Scientist: Our target is an LpdD-like chaperone-like domain-containing protein from Clostridium, possibly just one domain of it. The site spans two helical stretches and the neighbouring loops and strands. The binder is a nanobody, numbered sequentially rather than by an antibody scheme.

Target: MIKIERCYKNINIKLEAIFVGDDLCAVVTGGDKPHVGAISVYSKEEGIKTISLKNHKDYIIGEIFINSIKDSFNGNISVSCGIHIDNISKEQIEDIYECCNKIFQESKVELYKVTTNLNEVEK

Starting nanobody: EVQLVESGGGLVKPGGSLRLSCAASGFTDSKYNMAWFRQAPGKEREFVSAIPANGWTAYADSVKGRFTISRDNAKNSLYLQMNSLRAEDTAVYYCARDERPASEHGRPWWVYWGQGTLVTVSS

The predicted pose of the binder on its target:
């Protein structure tokens, strides 16, 4: 499991991801009332497909996640996003994007670390 | 037959530099994701750096800015330039290759390993 959590200017954002075989299933949550606002899936053949529920900005974060890692990871990707702050300001939106980008860059390193197969069949 | 042979390890003082090499045979390395890992005495093997067949390099936080991974496809070789070495960098360093070409569907699986080369950083 990949788990990265950052508190940036009082905005808490968390990424959690698991491997489903060769593919990645991720959840990005944050703010005062984390939820499920959008779901995106990616495959090399189909590109990004997104379903947004009630929050336009959640899908943007999910698509940023996919675009951050798809060139370093050749599996299918799903991501569920839900970041919510009541009466969010323009500055808080920018802070969310900055925090998410830092988390997503860190996740690329974690992707390589957790894919190490130390239980490889014997010699 | 896939073979990976590391070289370039040795004894170096703190602040010094070493360049590790990994000679690959039995495959065309330009198609595969490749990486360096290390294992200090009494510790688990840890990720150092990866260079994908296509895309961007990744570094563990502990080595970022000091280590540089590279590859020479004409020589079928992988390199790790290690600068500003610290006592904490003392370990056996392993070259690793992904199970599959990077163009194939799936996450990287580090299943091919060299025998390792010892780096000792000591006064």
């Amino acid at each position: 499991m990949i788990k990265i959590e950052r508190c940036y200017k009082n905005i808490n954002i968390k990424l959690e991801a698991i491997f489903v075989g060769d593919d990645l299933c991720a959840v990005v949550t944050g703010g005062d009332k984390p939820h499920v606002g959008a779901i995106s899936v990616y495959s090399k053949e189909e590109g990004i497909k997104t379903i947004s529920l009630k929050n336009h900005k959640d899908y943007i974060i999910g698509e940023i996640f996919i675009n951050s890692i798809k060139d370093s990871f050749n599996g299918n990707i799903s991501v569920s996003c839900g970041i919510h702050i009541d009466n969010i300001s323009k500055e808080q939106i920018e802070d969310i994007y900055e925090c998410c980008n830092k988390i997503f860059q860190e996740s690329k390193v974690e992707l390589y670390k957790v894919t190490t197969n130390l239980n490889e069949v014997e010699k | 037959e896939v073979q990976l042979v590391e070289s370039g390890g040795g004894l170096v003082k703190p602040g010094g530099s070493l360049r590790l090499s990994c000679a690959a045979s039995g495959f065309t390395d330009s198609k595969y994701n490749m990486a360096w890992f290390r294992q200090a005495p009494g510790k688990e093997r840890e990720f150092v750096s990866a260079i994908p067949a296509n895309g961007w390099t990744a570094y563990a936080d502990s080595v970022k800015g000091r280590f540089t991974i590279s590859r020479d496809n004409a020589k079928n070789s992988l390199y790790l330039q290690m600068n500003s070495l610290r006592a904490e960098d003392t370990a056996v360093y392993y070259c690793a290759r992904d199970e599959r070409p990077a163009s194939e569907h799936g996450r990287p699986w580090w299943v091919y390993w060299g025998q390792g080369t010892l780096v000792t950083v000591s006064s």

Colleague: All the structures and binding effects here are computed, not measured. The starting nanobody, which has no reliable bound pose, is our baseline until a better variant replaces it.

Scientist: The first trial is R107K, in the binder's CDR3. What happens?

Colleague: It is predicted to impair binding, so Arg107 stays. Lysine keeps the positive charge but lacks arginine's flat guanidinium group. Neither version is placed confidently on the target, so contacts cannot explain the difference.

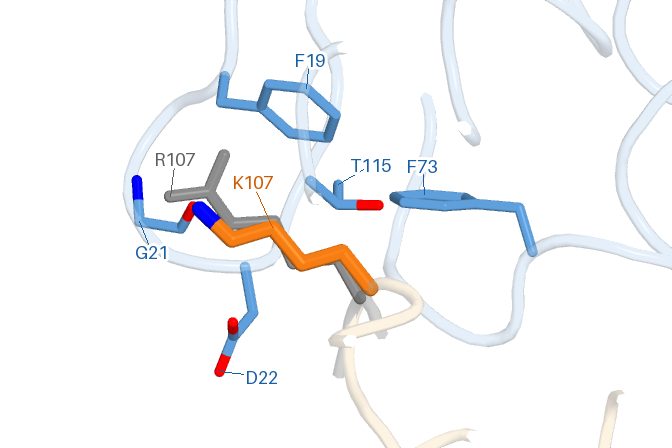
R107K, with the old side chain in gray, the new one in orange, and target residues including Phe19, Asp22 and Phe73 in blue. These views use one predicted model apiece and draw its polar contacts as dashes; the text goes by what most predictions agree on, which may be fewer bonds.

Scientist: What about W109R, in the same loop?

Colleague: That swap is predicted to improve binding greatly, and it joins the baseline. A credible pose appears, with Arg109 forming a salt bridge to target Asp22 and a hydrogen bond to the backbone of target Gly21. A positive hydrogen-bond donor probably suits this acidic loop better than bulky tryptophan.

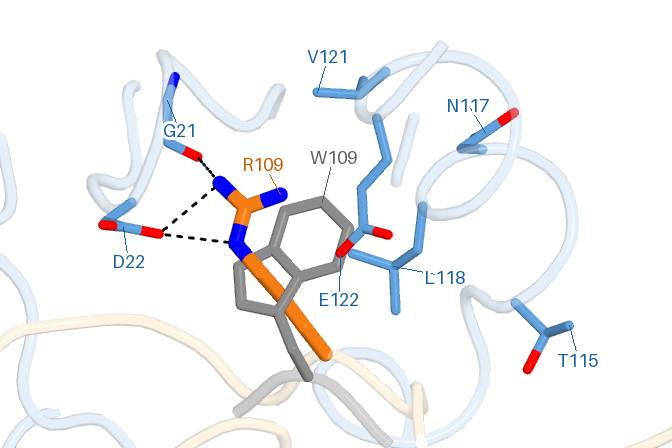
W109R beside target residues including Gly21, Asp22 and Leu118.

Scientist: And W56D in CDR2, together with H105R in CDR3?

Colleague: The pair is predicted to be harmless but no help, and is not kept. Trp56 lies against target Lys108, Val109 and Tyr112, whereas Asp56 only grazes Lys108. His105 hydrogen-bonds to target Asp23 and rests on Gly75 and Asn76; Arg105 instead makes a salt bridge with Asp23 and leans on Asp22. Nearby packing shifts too, so gains and losses may cancel.

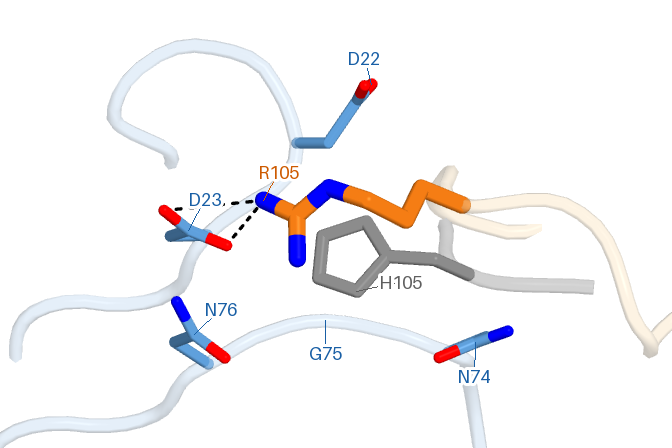
H105R with target Asp22, Asp23, Asn74, Gly75 and Asn76.

Scientist: How do H105N and P108L fare together in CDR3?

Colleague: They are predicted to be very harmful. In the baseline, His105 engages target Asp23 and Pro108 sits against target Tyr112; the variant has no trustworthy pose. Asparagine may reach less well, or the loop may need proline's rigidity, but this trial cannot separate the two.

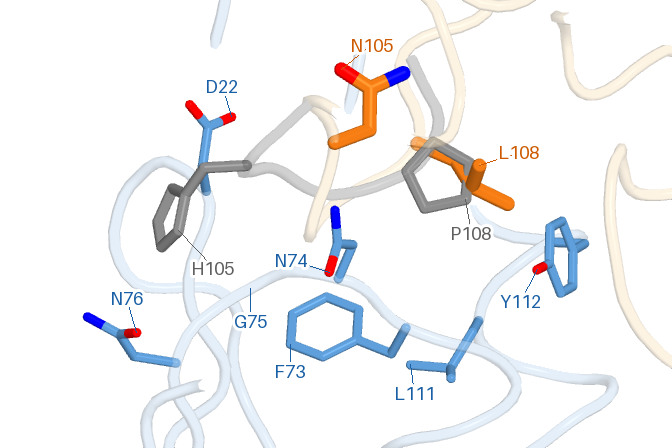
H105N and P108L laid onto the earlier design's pose, near target residues including Phe73, Gly75 and Tyr112.

Scientist: What does P52L do in CDR2?

Colleague: It is predicted to be helpful, and Leu52 is carried forward. Proline touches target Tyr112, while the longer leucine also reaches Ser72. Binder Asn33 and Ala50 lose contact with Tyr112, but Gly106 gains a backbone hydrogen bond to target Gly75, and Pro108 meets target Phe73. The swap seems to help seat CDR3 as well.

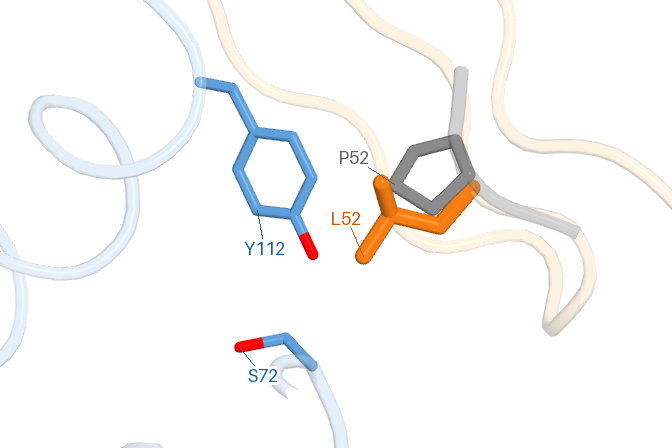
P52L with target Ser72 and Tyr112.

Scientist: Staying in CDR2, what about W56E?

Colleague: This is predicted to impair binding severely, so the baseline stands. Trp56 now rests on target Ser72 and Lys108. Glutamate trades that packing for a salt bridge to Lys108, and binder Gly106 loses its bond to target Gly75. The charge pair apparently cannot cover those losses.

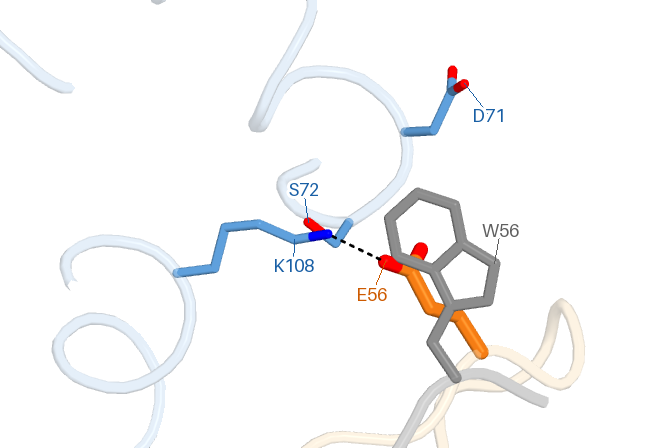
W56E with target Asp71, Ser72 and Lys108.

Scientist: Back in CDR3, how does R107W do?

Colleague: It is predicted to be very harmful. Arg107 nestles against target Phe19, Asp22 and Phe73, a mixed aromatic and acidic patch. With tryptophan, no dependable pose remains; perhaps its rigid, uncharged rings fit that patch poorly.

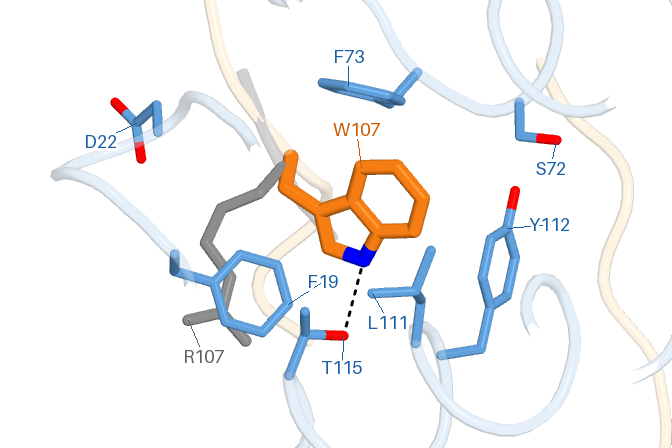
R107W among target residues including Phe19, Asp22 and Phe73.

Scientist: And R107P?

Colleague: Proline is also predicted to impair binding greatly, leaving the pose uncertain. It lacks arginine's reach toward the target's two phenylalanines, and it restricts the backbone. Either could matter.

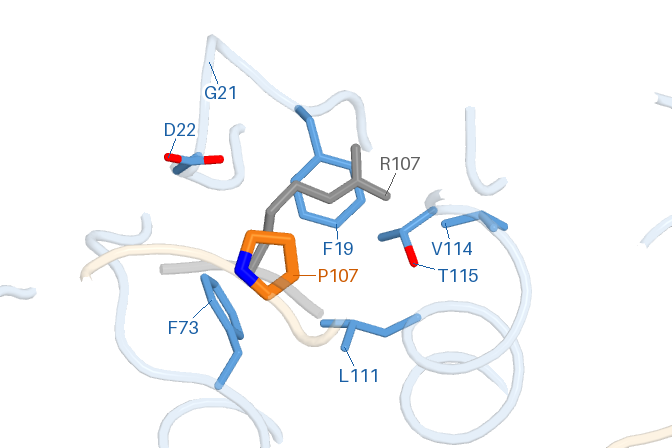
R107P near target residues including Phe19, Gly21, Asp22 and Phe73.

Scientist: What about P108W, next door?

Colleague: That swap is predicted to be highly harmful. Pro108 tucks against target Phe73 and Tyr112, and the tryptophan variant cannot be placed with confidence. A compact ring probably fits between those aromatics while holding the loop in shape.

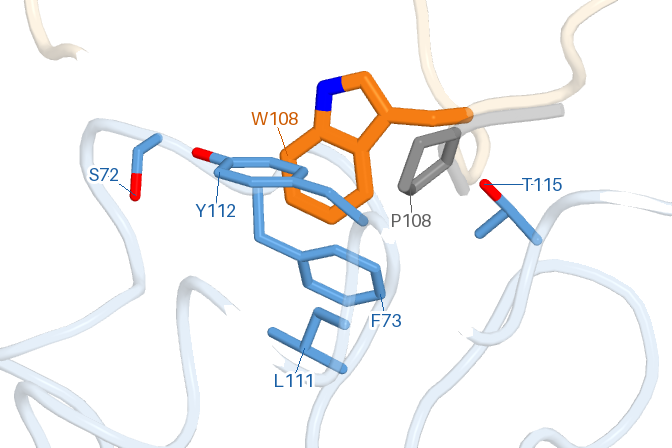
P108W with target residues including Phe73, Leu111 and Tyr112.

Scientist: How about S103Q, earlier in CDR3?

Colleague: It is predicted to be harmless, with no gain, so serine stays. Both residues hydrogen-bond to target Asn74 through their backbone, which may be why the side chain matters little.

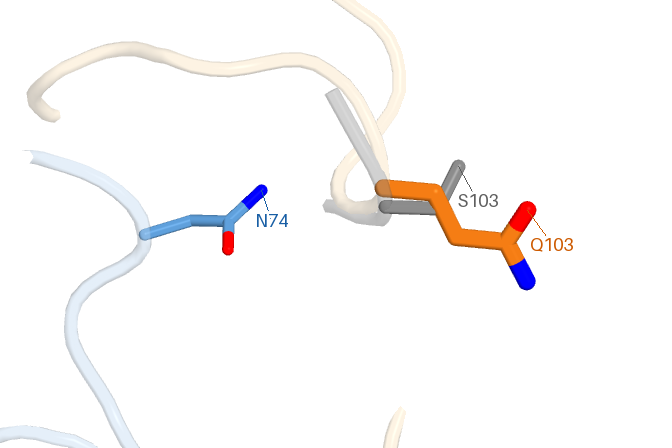
S103Q beside target Asn74.

Scientist: What if CDR3 takes both H105R and R109Y?

Colleague: Together they are predicted to impair binding sharply. Arg105 replaces histidine's contacts with a salt bridge to target Asp23, while Tyr109 only brushes target Gly21 and Asp22, losing arginine's hydrogen bond and salt bridge. Binder Gly106 and Pro108 also lose their holds on target Gly75 and Phe73. Since H105R is tolerated in an earlier pair, R109Y is the likelier cause, though it is not isolated.

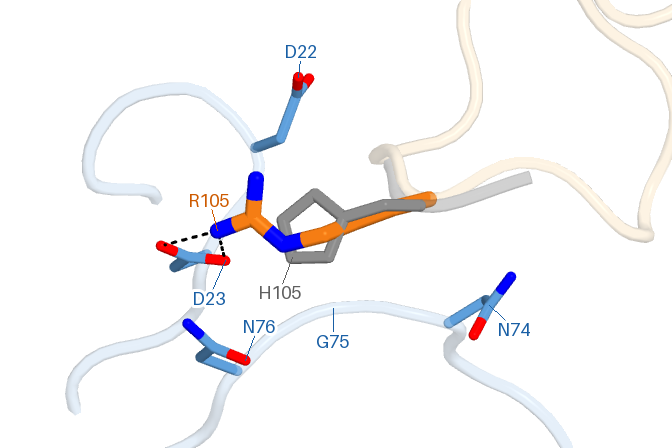
H105R near target Asp22, Asp23, Asn74, Gly75 and Asn76.

Scientist: And R107L, in the same loop?

Colleague: It is predicted to be very harmful. Leucine touches target Phe19, Asp22 and Phe73 just as arginine does, so those contacts alone don't explain it. Elsewhere, binder Ala58, Gly106 and Pro108 lose contact with target Val109, Gly75 and Phe73, respectively. As lysine also falls short, arginine's particular shape and charge may together position the binder.

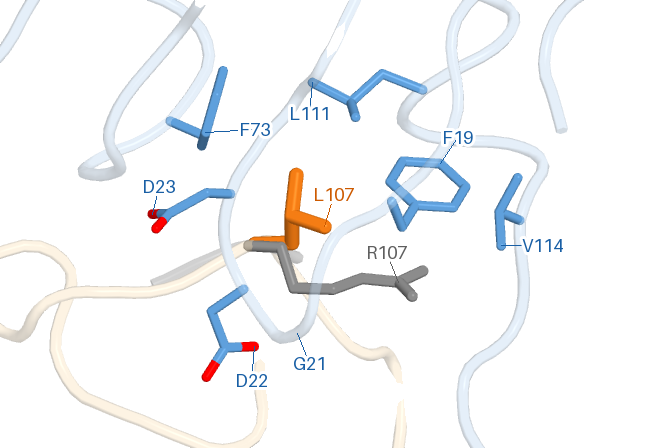
R107L among target residues including Phe19, Asp22, Asp23 and Phe73.

Scientist: What happens with W56E and A58L together in CDR2?

Colleague: The pair is predicted to improve binding and becomes the baseline. In place of tryptophan's packing, Glu56 makes a salt bridge to target Lys108 and a hydrogen bond to Ser72. Where Ala58 meets only target Val109, Leu58 spreads across Lys108, Val109 and Tyr112, and binder Asn33 regains Tyr112. Given the result for W56E alone, leucine plausibly restores the packing that glutamate gives up. Without A58L alone, we cannot tell whether glutamate adds anything.

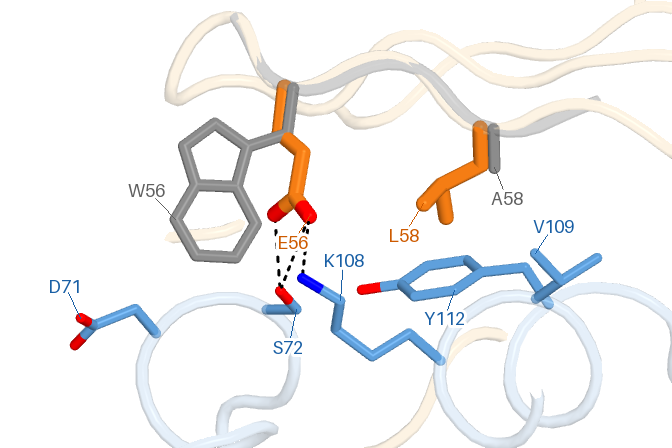
W56E and A58L with target Asp71, Ser72, Lys108, Val109 and Tyr112.

Scientist: What does N54H do, also in CDR2?

Colleague: Binding is predicted to stay about the same, and the swap is not kept. Asn54 hydrogen-bonds to the backbone of target Asp71, while histidine only skims Asp71 and Ser72. That bond seems to contribute little.

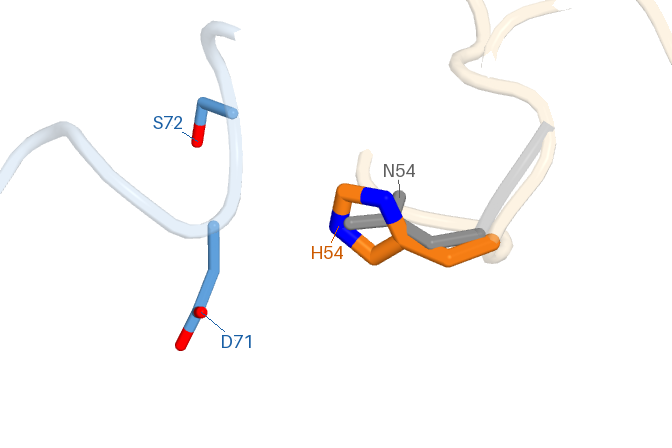
N54H beside target Asp71 and Ser72.

Scientist: And S103G with E104N, in CDR3?

Colleague: They are predicted to be harmless without helping, so the baseline holds. Binder positions 102 to 104 lose their backbone hydrogen bonds to target Asn74. New ones, from the backbones of Gly103 and Trp110 to target Lys44 and Thr116 respectively, may compensate.

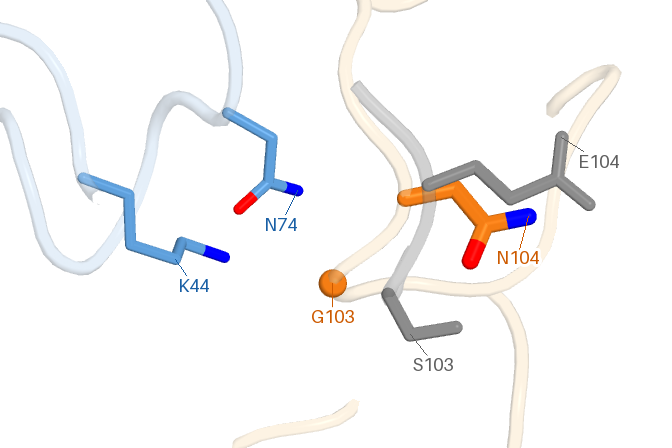
S103G and E104N with target Lys44 and Asn74.

Scientist: Which design is best overall?

Colleague: The one carrying P52L, W56E, A58L and W109R. It is predicted to bind far better than the start, with a confidently modelled interface.

Final nanobody: EVQLVESGGGLVKPGGSLRLSCAASGFTDSKYNMAWFRQAPGKEREFVSAILANGETLYADSVKGRFTISRDNAKNSLYLQMNSLRAEDTAVYYCARDERPASEHGRPRWVYWGQGTLVTVSS

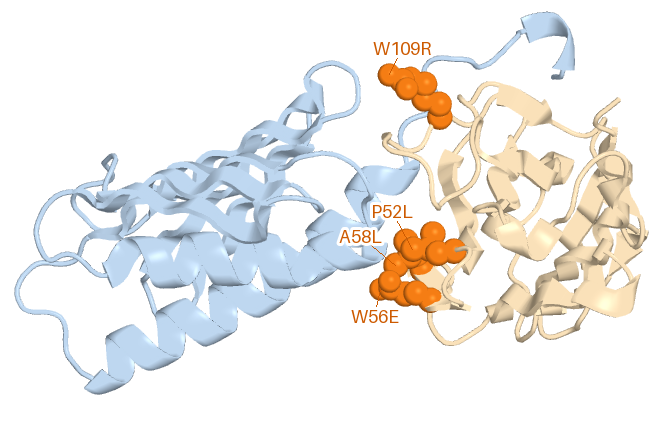
The whole final complex, with the target in pale blue, the binder in pale orange, and side chains that differ from the start as orange spheres.

Scientist: So what does this target want from a binder?

Colleague: The predictions favor a CDR3 that matches an acidic patch bordered by aromatic rings. That means Arg109 pairing with target Asp22, Arg107 lying against target Phe19, Asp22 and Phe73, and compact Pro108 touching target Phe73 and Tyr112. Binder Arg100 adds a salt bridge to Asp22, His105 hydrogen-bonds to target Asp23, and the loop's backbone bonds to target Asn74 and Gly75.

In CDR2, they favor hydrophobic packing on the target's helices around Tyr112, supplied by Leu52 and by Leu58 alongside Glu56. The binder's framework extends that surface, with Phe47 on target Val109 and Tyr112, and Phe37 on target Thr115. Binder positions 54, 103 and 104 tolerate the swaps tried.

They disfavor replacing Arg107, even with lysine, putting larger residues in place of Pro108, using aromatics at binder position 109, and trading Trp56 for glutamate without added packing nearby.